User: The target is an AMP-binding enzyme C-terminal domain-containing protein from unclassified Candidatus Hydrogenedentes.

Target sequence: MFKTGGENVFPCEIETVLEAHPAVLYSAVIAAPDNIYDEVAHAHVMVVPGAKVTVEELEAWCREHLASFRVPRILRIHPSLPLLASGKVDKLRLREMTEET

Starting antibody Fv, numbered sequentially along each chain: VH: DVQLQESGPSLVKPSQTLSLTCSVTGDSISMGLISWIRKFPGNRLEYMGYVKSNGITAYNPSLKSRISITRDTSKNQYYLDLNSVTTEDTATYYCANVDFAYWGQGTLVTVSA VL: DIVLTQSPATLSVTPGNSVSLSCRASQSIGSYLHWYQQKSHESPRLLIKAATELESGIPSRFSGSGSGTDFTLSINSVETEDFGMYFCQQYYDFPLTFGGGTKLEIK

In silico complex, binder last:
């Protein structure tokens, strides 16, 4: 849980919405610094093999299913995501990968 | 380790439903989804479809409405039903994980009168 | 559907020699291609993912190259356990499709 402009944001709520999209296989939402809103959601997505979906389509999907303060500020599609032994996305490793850029 | 294993009848009569089970065992599975693939006599492989861990499916249009892929999360089992089979459905059937690193051993299903 | 055409259909080789197997796609698929080996009475074994990435546990004599429409699987110094069928598979577009295979056999 983190706060965006004073509102509570739970990454799992956003991840559930993303993963309900037919093209989405895995997702991970991490908090990122923002000068205005304190922290904002960054979404990282892996798509199912053979799926065609754009970042814009997934952003529109989020706007249809989430309150505006929960909509990811940035959404990126990755060829793969790092996973923990449990099968969940390794958010620590993912944060390290994205901060290197 | 992860293991997948197909099971079901080896002989099915034409017009019946072919029903197979993929049982998944082991820990640390990057499941995401389970795919069904078949190999015809003559070494032609056909991707049949998948089911995601949340139950969402996609099917090869070549199989139209004949195919159903389902799952039972409590048993870690995945199911293939292919309706109205003909002799052209004779094949070895496989299940595989999302990145195709793990495949079952395959099960030969013969469709014959 | 994206068609993958593998050539040759059969390739005879003396152990110790090197070979290259071709896979051609009916449209550009980027690097979204896997290579598999399948021996008699076994399931497919993933060799190369994403056109060029060697799968964990696969001998380094296997390599993949190409992108777009033309892909090659190379085997340096073929060993007796390498004989069998080789398939390419695209995951660029649904439905996923496989090539017709190349049979690698002893000369």
């Amino acid at each position: 849980m983190f706060k965006t402009g004073g509102e509570n944001v739970f990454p799992c709520e956003i991840e559930t919405v993303l993963e309900a999209h037919p093209a989405v296989l895995y997702s991970a939402v991490i908090a990122a610094p923002d000068n205005i809103y304190d922290e904002v959601a960054h979404a990282h997505v892996m798509v199912v093999p053979g799926a065609k979906v754009t970042v814009e389509e997934l952003e529109a999907w989020c706007r249809e299913h989430l309150a505006s303060f929960r909509v990811p500020r940035i959404l990126r599609i990755h060829p793969s995501l790092p996973l923990l032994a449990s099968g969940k996305v390794d958010k620590l490793r993912l944060r390290e990968m994205t901060e290197e850029t | 380790d992860v293991q997948l294993q197909e099971s079901g009848p080896s002989l099915v009569k034409p017009s019946q439903t072919l029903s197979l089970t993929c049982s998944v065992t082991g820990d640390s599975i990057s499941m995401g989804l389970i795919s069904w693939i078949r190999k015809f006599p003559g070494n032609r492989l056909e991707y049949m479809g998948y089911v995601k861990s949340n139950g969402i499916t996609a099917y090869n249009p070549s199989l139209k409405s004949r195919i159903s892929i389902t799952r039972d999360t409590s048993k870690n089992q995945y199911y293939l039903d292919l309706n109205s089979v003909t002799t052209e459905d004779t094949a070895t059937y496989y299940c595989a994980n999302v990145d195709f690193a793990y495949w079952g051993q395959g099960t030969l299903v013969t469709v014959s009168a | 559907d994206i068609v993958l055409t593998q050539s040759p259909a059969t390739l005879s080789v003396t152990p110790g020699n090197s070979v290259s197997l071709s896979c051609r796609a009916s449209q550009s698929i980027g690097s979204y291609l896997h290579w598999y080996q399948q021996k008699s009475h076994e399931s497919p074994r993933l060799l190369i993912k994403a056109a060029t990435e060697l799968e964990s546990g696969i001998p380094s004599r296997f390599s993949g190259s190409g992108s777009g429409t033309d892909f090659t699987l190379s085997i340096n110094s073929v060993e007796t356990e390498d004989f069998g069928m080789y398939f390419c598979q695209q995951y660029y577009d649904f439905p996923l499709t496989f090539g017709g295979g190349t049979k690698l056999e002893i000369k």

All structures and binding changes here come from computation, not measurement. What does heavy G32H/V98L do in the first round?

Advisor: Predicted affinity is about the same, so the parent sequence stays. Heavy H32 rests against target L25 and Y26, replacing glycine's backbone hydrogen bond to Y26, while heavy L98 leaves target L25 and P49 for G87. New contacts appear elsewhere, but hydrogen bonds to target E19 and G50 vanish, so gains and losses may cancel.

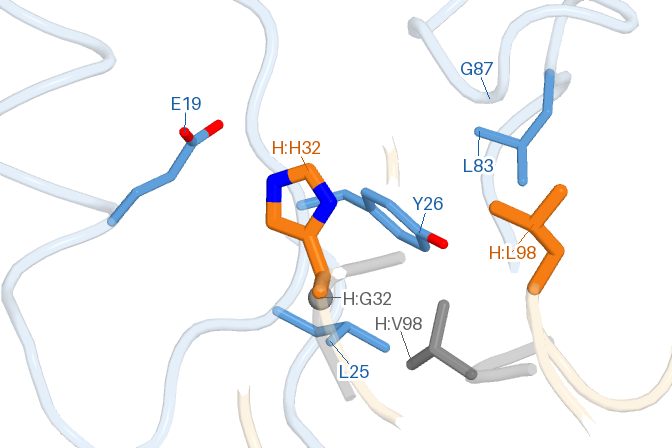
Heavy G32H/V98L near target L25, Y26 and G87, with the old binder laid onto the new pose, old side chains gray, new ones orange and target residues blue. The close-ups each come from a single predicted structure, whose polar contacts are dashed; the text follows the consensus of the predictions, so the two can differ.

User: What about heavy S28A with light F94L?

Advisor: Predicted affinity is higher, and this becomes the parent sequence. Light L94 keeps the backbone hydrogen bond to target G50 and now also nestles against that residue, perhaps because leucine fits the loop more closely than a ring. Heavy A28 grazes target A85 through G87, where serine grazed only A85. Either swap could be responsible.

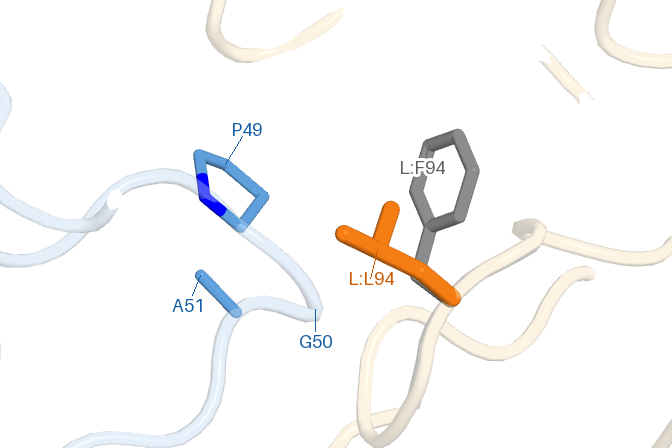
Light F94L beside target P49, G50 and A51.

User: And heavy I29V with light L94W?

Advisor: The pair is predicted to destabilize the complex and is dropped. Light W94 loses leucine's backbone hydrogen bond and close fit with target G50, suggesting that the indole is too bulky there. Heavy V29 also gives up isoleucine's faint contact with target Y26.

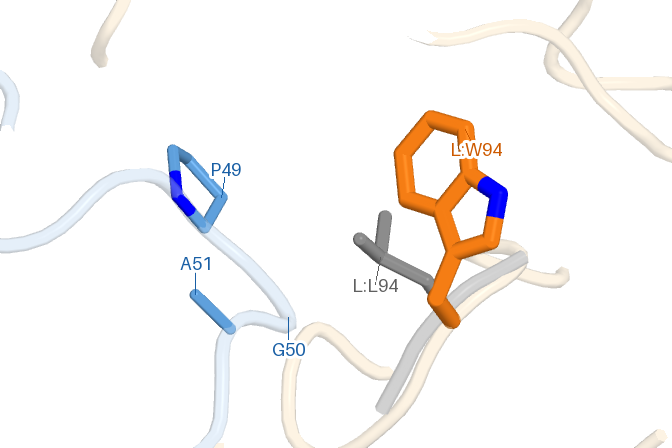
Light L94W beside target P49, G50 and A51.

User: How does heavy I29T with light Y92F fare?

Advisor: Predicted affinity hardly moves, and the parent sequence stands. Heavy T29 trades the faint touch on target Y26 for a hydrogen bond to the S86 backbone. Light F92, like tyrosine, lies against target K52 and bonds to it through its own backbone, so the hydroxyl seems dispensable.

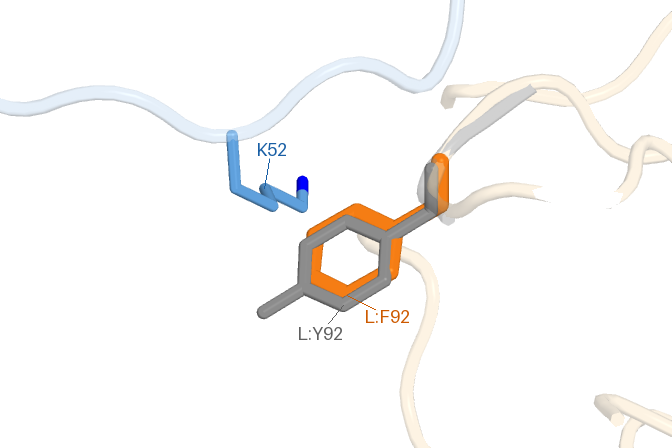
Light Y92F beside target K52.

User: What happens with heavy V98I and light L96Y?

Advisor: Predicted affinity is much lower, so neither is kept. Heavy I98 touches target L25 and P49 as valine did. Light Y96 hydrogen-bonds to the target P49 backbone, which leucine only brushed, but light Y91 and L94 lose their backbone bonds to target G50. Enlarging both residues around P49 in this way may unsettle the light-chain loop.

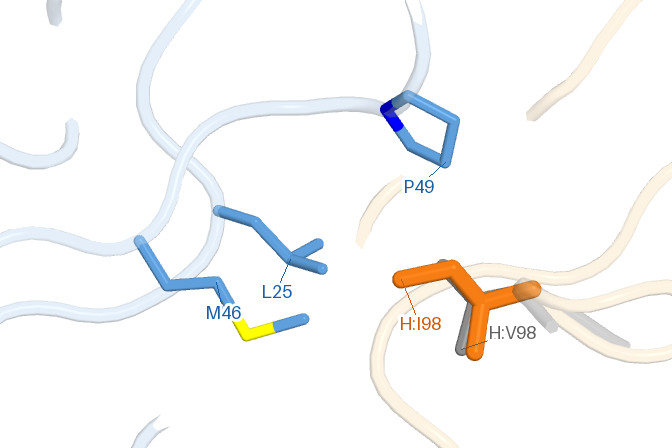
Heavy V98I among target L25, M46 and P49.

User: What does heavy G32H/I56V do?

Advisor: It is predicted to stabilize the complex and becomes the parent sequence. Where glycine made only glancing contact, heavy H32 lies against target L25 and Y26 and hydrogen-bonds to the L25 backbone. Heavy V56 touches target P22 as well as A20. G32H brought no net gain alongside V98L, so its value may depend on its partner, or V56 may supply the benefit.

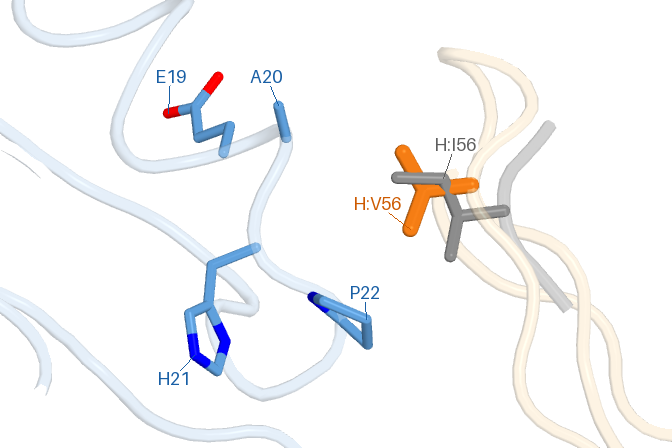
Heavy I56V beside target E19, A20, H21 and P22.

User: And heavy K52F/V56P?

Advisor: Predicted affinity drops sharply, and both swaps are discarded. Heavy K52 donates hydrogen bonds to the backbone of target E19, H21 and V24, where a helix ends. Phenylalanine cannot do that and merely leans on target V48. Heavy P56 loses target A20 and P22, and the antibody shifts, plausibly because this anchor is gone.

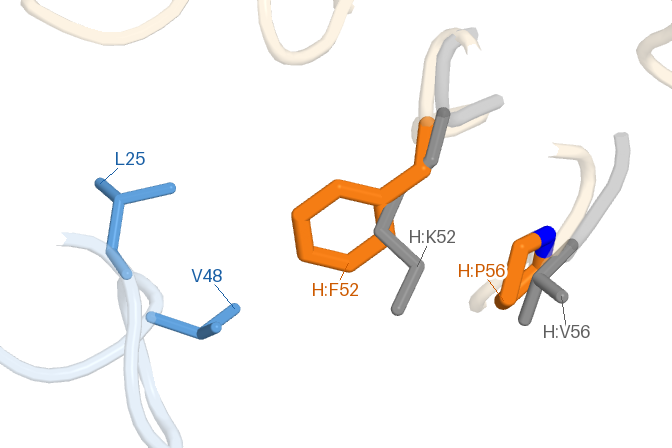
Heavy K52F/V56P with target L25 and V48, the old binder laid onto the new pose.

User: How about heavy N54H with light Y92Q?

Advisor: This is predicted to destabilize the complex greatly, so the parent sequence stays. Heavy H54 loses asparagine's hydrogen bond to the target E19 backbone. Light Q92 keeps the backbone bond to target K52 but lacks the ring that lay against it. Heavy H32 also lets go of target L25, and a new salt bridge from light D93 to target K52 apparently cannot compensate.

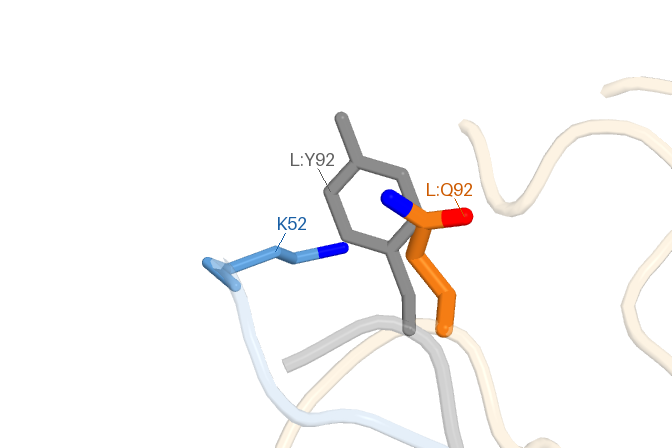
Light Y92Q beside target K52.

User: What about heavy L33F with light Y92D?

Advisor: Predicted affinity is far lower, and the pair is set aside. Light D92 exchanges ring contact for a salt bridge with target K52, while heavy F33 touches target L25 and V48 as leucine did. However, the pose moves, breaking the hydrogen bonds from heavy H32 to target L25 and heavy Y50 to target P22. Added bulk at heavy 33 or the missing ring at light 92 could be the cause.

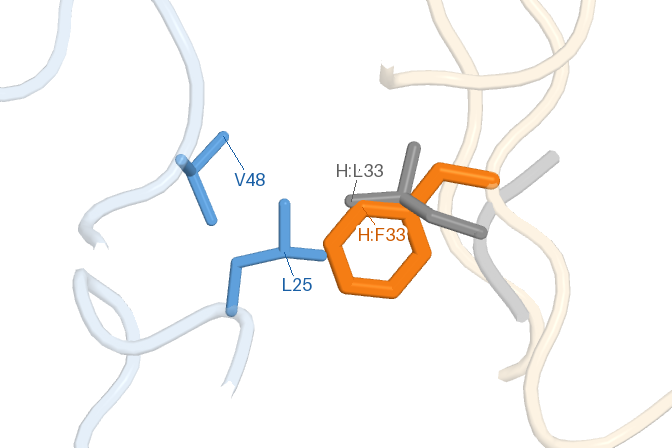
Heavy L33F against target L25 and V48.

User: What does heavy A28T/V98M give?

Advisor: It gives much lower predicted affinity and is not carried forward. Heavy M98 touches target L25 and Y26 instead of L25 and P49, and heavy T28 loses alanine's faint contact with the target A85–G87 loop. The antibody shifts, and again heavy H32 and Y50 lose their hydrogen bonds to the target backbone.

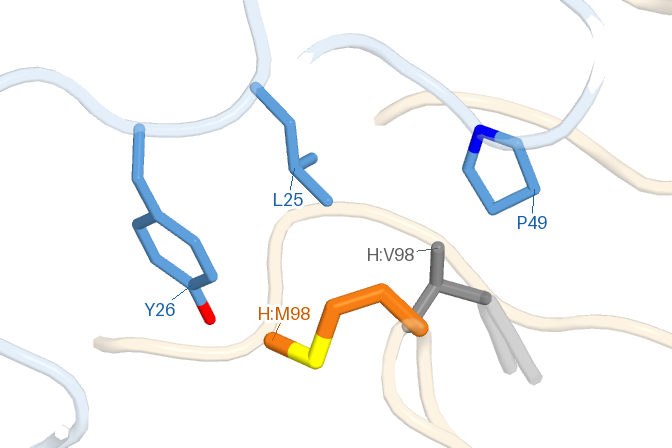
Heavy V98M near target L25, Y26 and P49.

User: And heavy V98M with light L94V?

Advisor: These swaps are predicted to destabilize the complex severely, leaving the parent sequence in place. Heavy M98 keeps target L25 but again misses P49, suggesting that an unbranched chain bridges the two poorly. Light V94 retains the backbone bond to target G50, yet seems too short to cover G50 and A51 as leucine does.

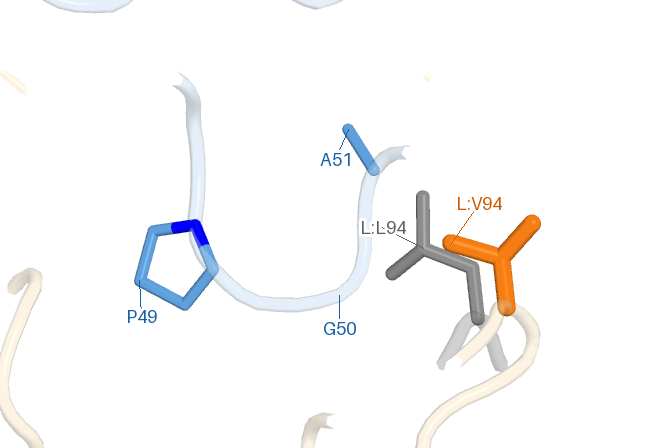
Light L94V beside target P49, G50 and A51.

User: How does heavy K52Y with light D93G turn out?

Advisor: Predicted affinity falls steeply, and the swaps are dropped. No reliable pose emerges, so the new contacts are unknown. The pair removes heavy K52's amine, which bonds to target E19, H21 and V24, and the light D93 side chain that rests on target K52. Losing the amine is a likely cause, in line with heavy K52F.

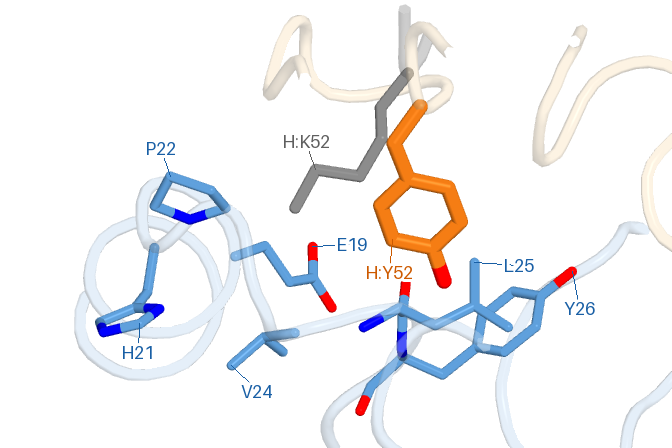
Heavy K52Y near target E19, H21 and V24, with the variant laid onto the earlier design's pose.

User: What about light D93Y/L96F?

Advisor: Predicted affinity is far lower, so the parent sequence holds. Light D93 touched target K52, and light L96 skimmed target P49 and G50. The added rings might crowd this loop, but the modelled pose is too uncertain to tell.

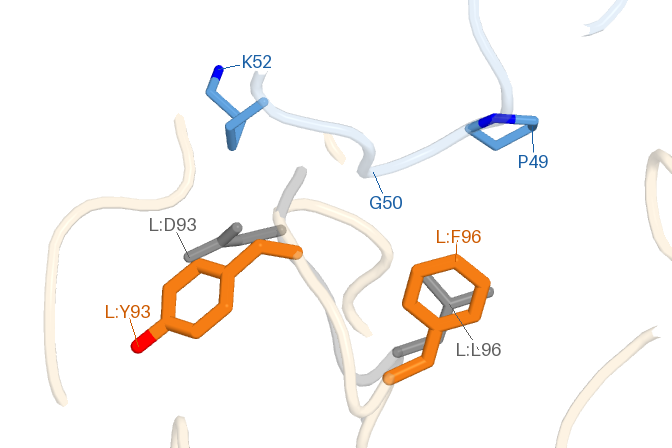
Light D93Y/L96F near target P49, G50 and K52.

User: And light Y91L/D93R/L94K/L96Q?

Advisor: The set is predicted to destabilize the complex heavily and is discarded. The old residues lined target P49 through K52, with light Y91 and L94 bonding to the G50 backbone. Light R93 and K94 could repel target K52, and hydrophobic cover for P49 may be lost, though there is no trustworthy pose to check this against.

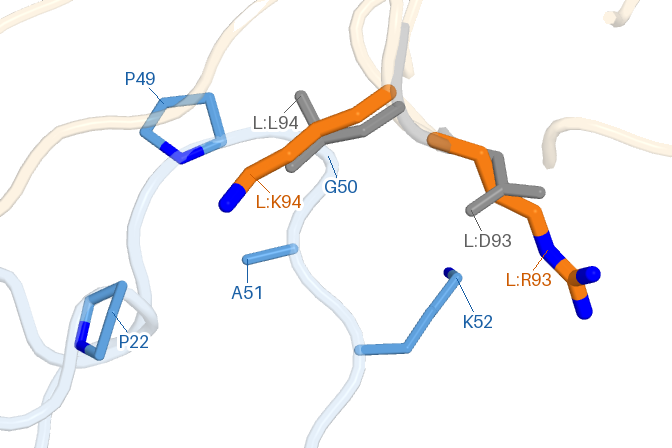
Light L94K/D93R near target P49, G50, A51 and K52, with the variant laid onto the earlier design's pose.

User: What happens with heavy I29V/V98L and light Y32K/L96Y?

Advisor: Predicted affinity rises, making this the parent sequence. Light Y96 both hydrogen-bonds to the target P49 backbone and lies against that residue, which leucine only skimmed, although light Y91 leaves P49 and light L94 loses its bond to target G50. Heavy L98 keeps target L25 and P49, heavy V29 keeps L83, and heavy A28 settles against S86. Light position 32 has no stable contact before or after. Three of these swaps appeared in rounds that brought no gain, so context seems to matter, and none can be credited alone.

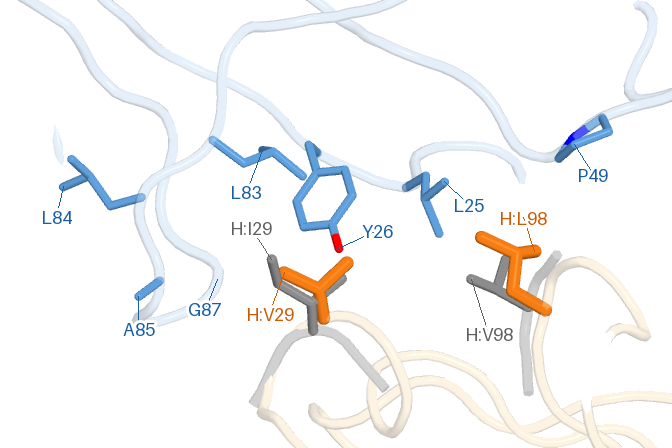
Heavy I29V/V98L near target L25, P49 and L83.

User: How about heavy Y50F with light Y92F?

Advisor: Predicted affinity is essentially unchanged, and the parent sequence is retained. Heavy F50 loses tyrosine's hydrogen bond to the target P22 backbone but still touches V48, while light F92 preserves the contacts with target K52. The rings appear to matter more than their hydroxyls.

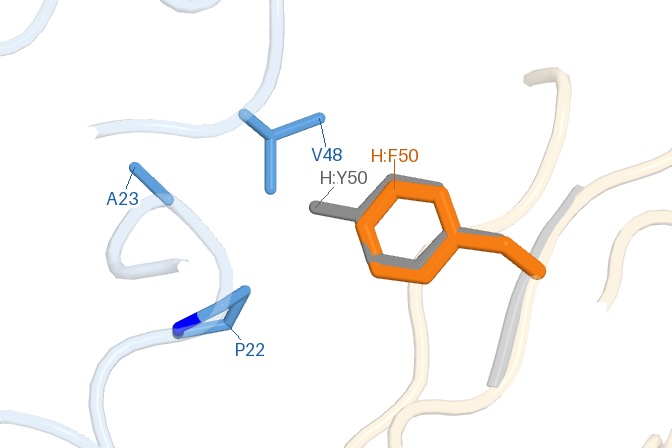
Heavy Y50F near target P22, A23 and V48.

User: And heavy Y50R/L98W?

Advisor: A large fall in affinity is predicted, so both are dropped. Heavy R50 still touches target V48 but lacks the ring and the bond to P22. Heavy W98 reaches target M46 in addition to L25 and P49, yet heavy H32 loses target L25 and heavy V56 loses A20. The indole's bulk or the added charge may disturb the surrounding fit.

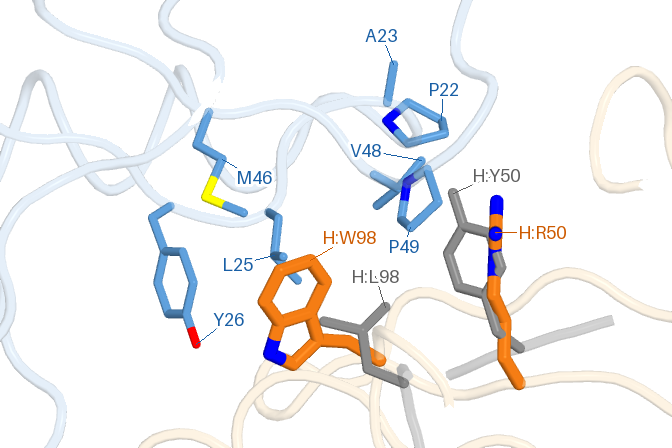
Heavy Y50R/L98W near target P22, L25, M46, V48 and P49.

User: Which design is best overall?

Advisor: It is the one carrying heavy S28A/I29V/G32H/I56V/V98L and light Y32K/F94L/L96Y. Its predicted affinity is much higher than the starting antibody's, and its interface is modelled with confidence.

Its sequence is: VH: DVQLQESGPSLVKPSQTLSLTCSVTGDAVSMHLISWIRKFPGNRLEYMGYVKSNGVTAYNPSLKSRISITRDTSKNQYYLDLNSVTTEDTATYYCANLDFAYWGQGTLVTVSA VL: DIVLTQSPATLSVTPGNSVSLSCRASQSIGSKLHWYQQKSHESPRLLIKAATELESGIPSRFSGSGSGTDFTLSINSVETEDFGMYFCQQYYDLPYTFGGGTKLEIK

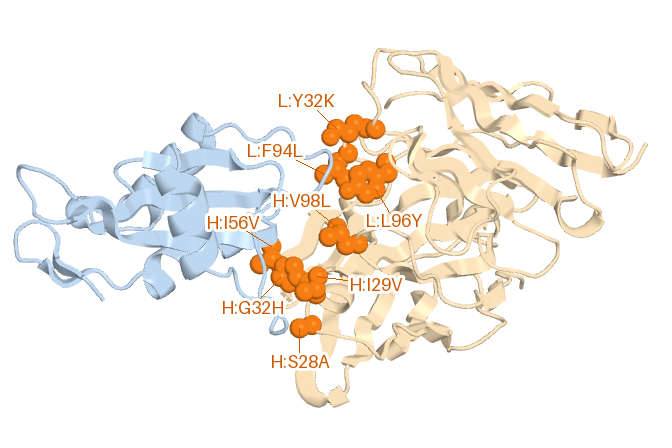
The whole final complex, with the target pale blue, the binder pale orange and side chains that differ from the start as orange spheres.

User: What does this target want from a binder?

Advisor: The predictions favor hydrogen bonds to its exposed backbone around a snug hydrophobic center, though swaps always came in groups, so each preference is an inference. Heavy K52 and N54 supply donors for target E19, H21 and V24, and heavy H32 supplies a polar ring for target L25 and Y26. Medium-sized, branched aliphatic residues suit heavy 33 and 98, over target L25, V48 and P49, with an aromatic ring at heavy 50 beside V48. Compact nonpolar residues serve at the edges: heavy V56 at target A20 and P22, and heavy A28 and V29 at S86 and L83.

On the light chain, the predictions favor leucine at 94 against target G50 and A51, and tyrosine or phenylalanine at 92 along target K52. Tyrosine at light 96 can engage target P49, but it fared well only with heavy L98 and the accompanying swaps.

They disfavor designs that replace heavy K52 with an aromatic residue, put methionine or tryptophan at heavy 98, or place tryptophan or valine at light 94. They also weigh against removing the rings at heavy 50 and light 92, or bringing positive charges near target K52. An extra contact or salt bridge is not expected to help if the surrounding fit is lost.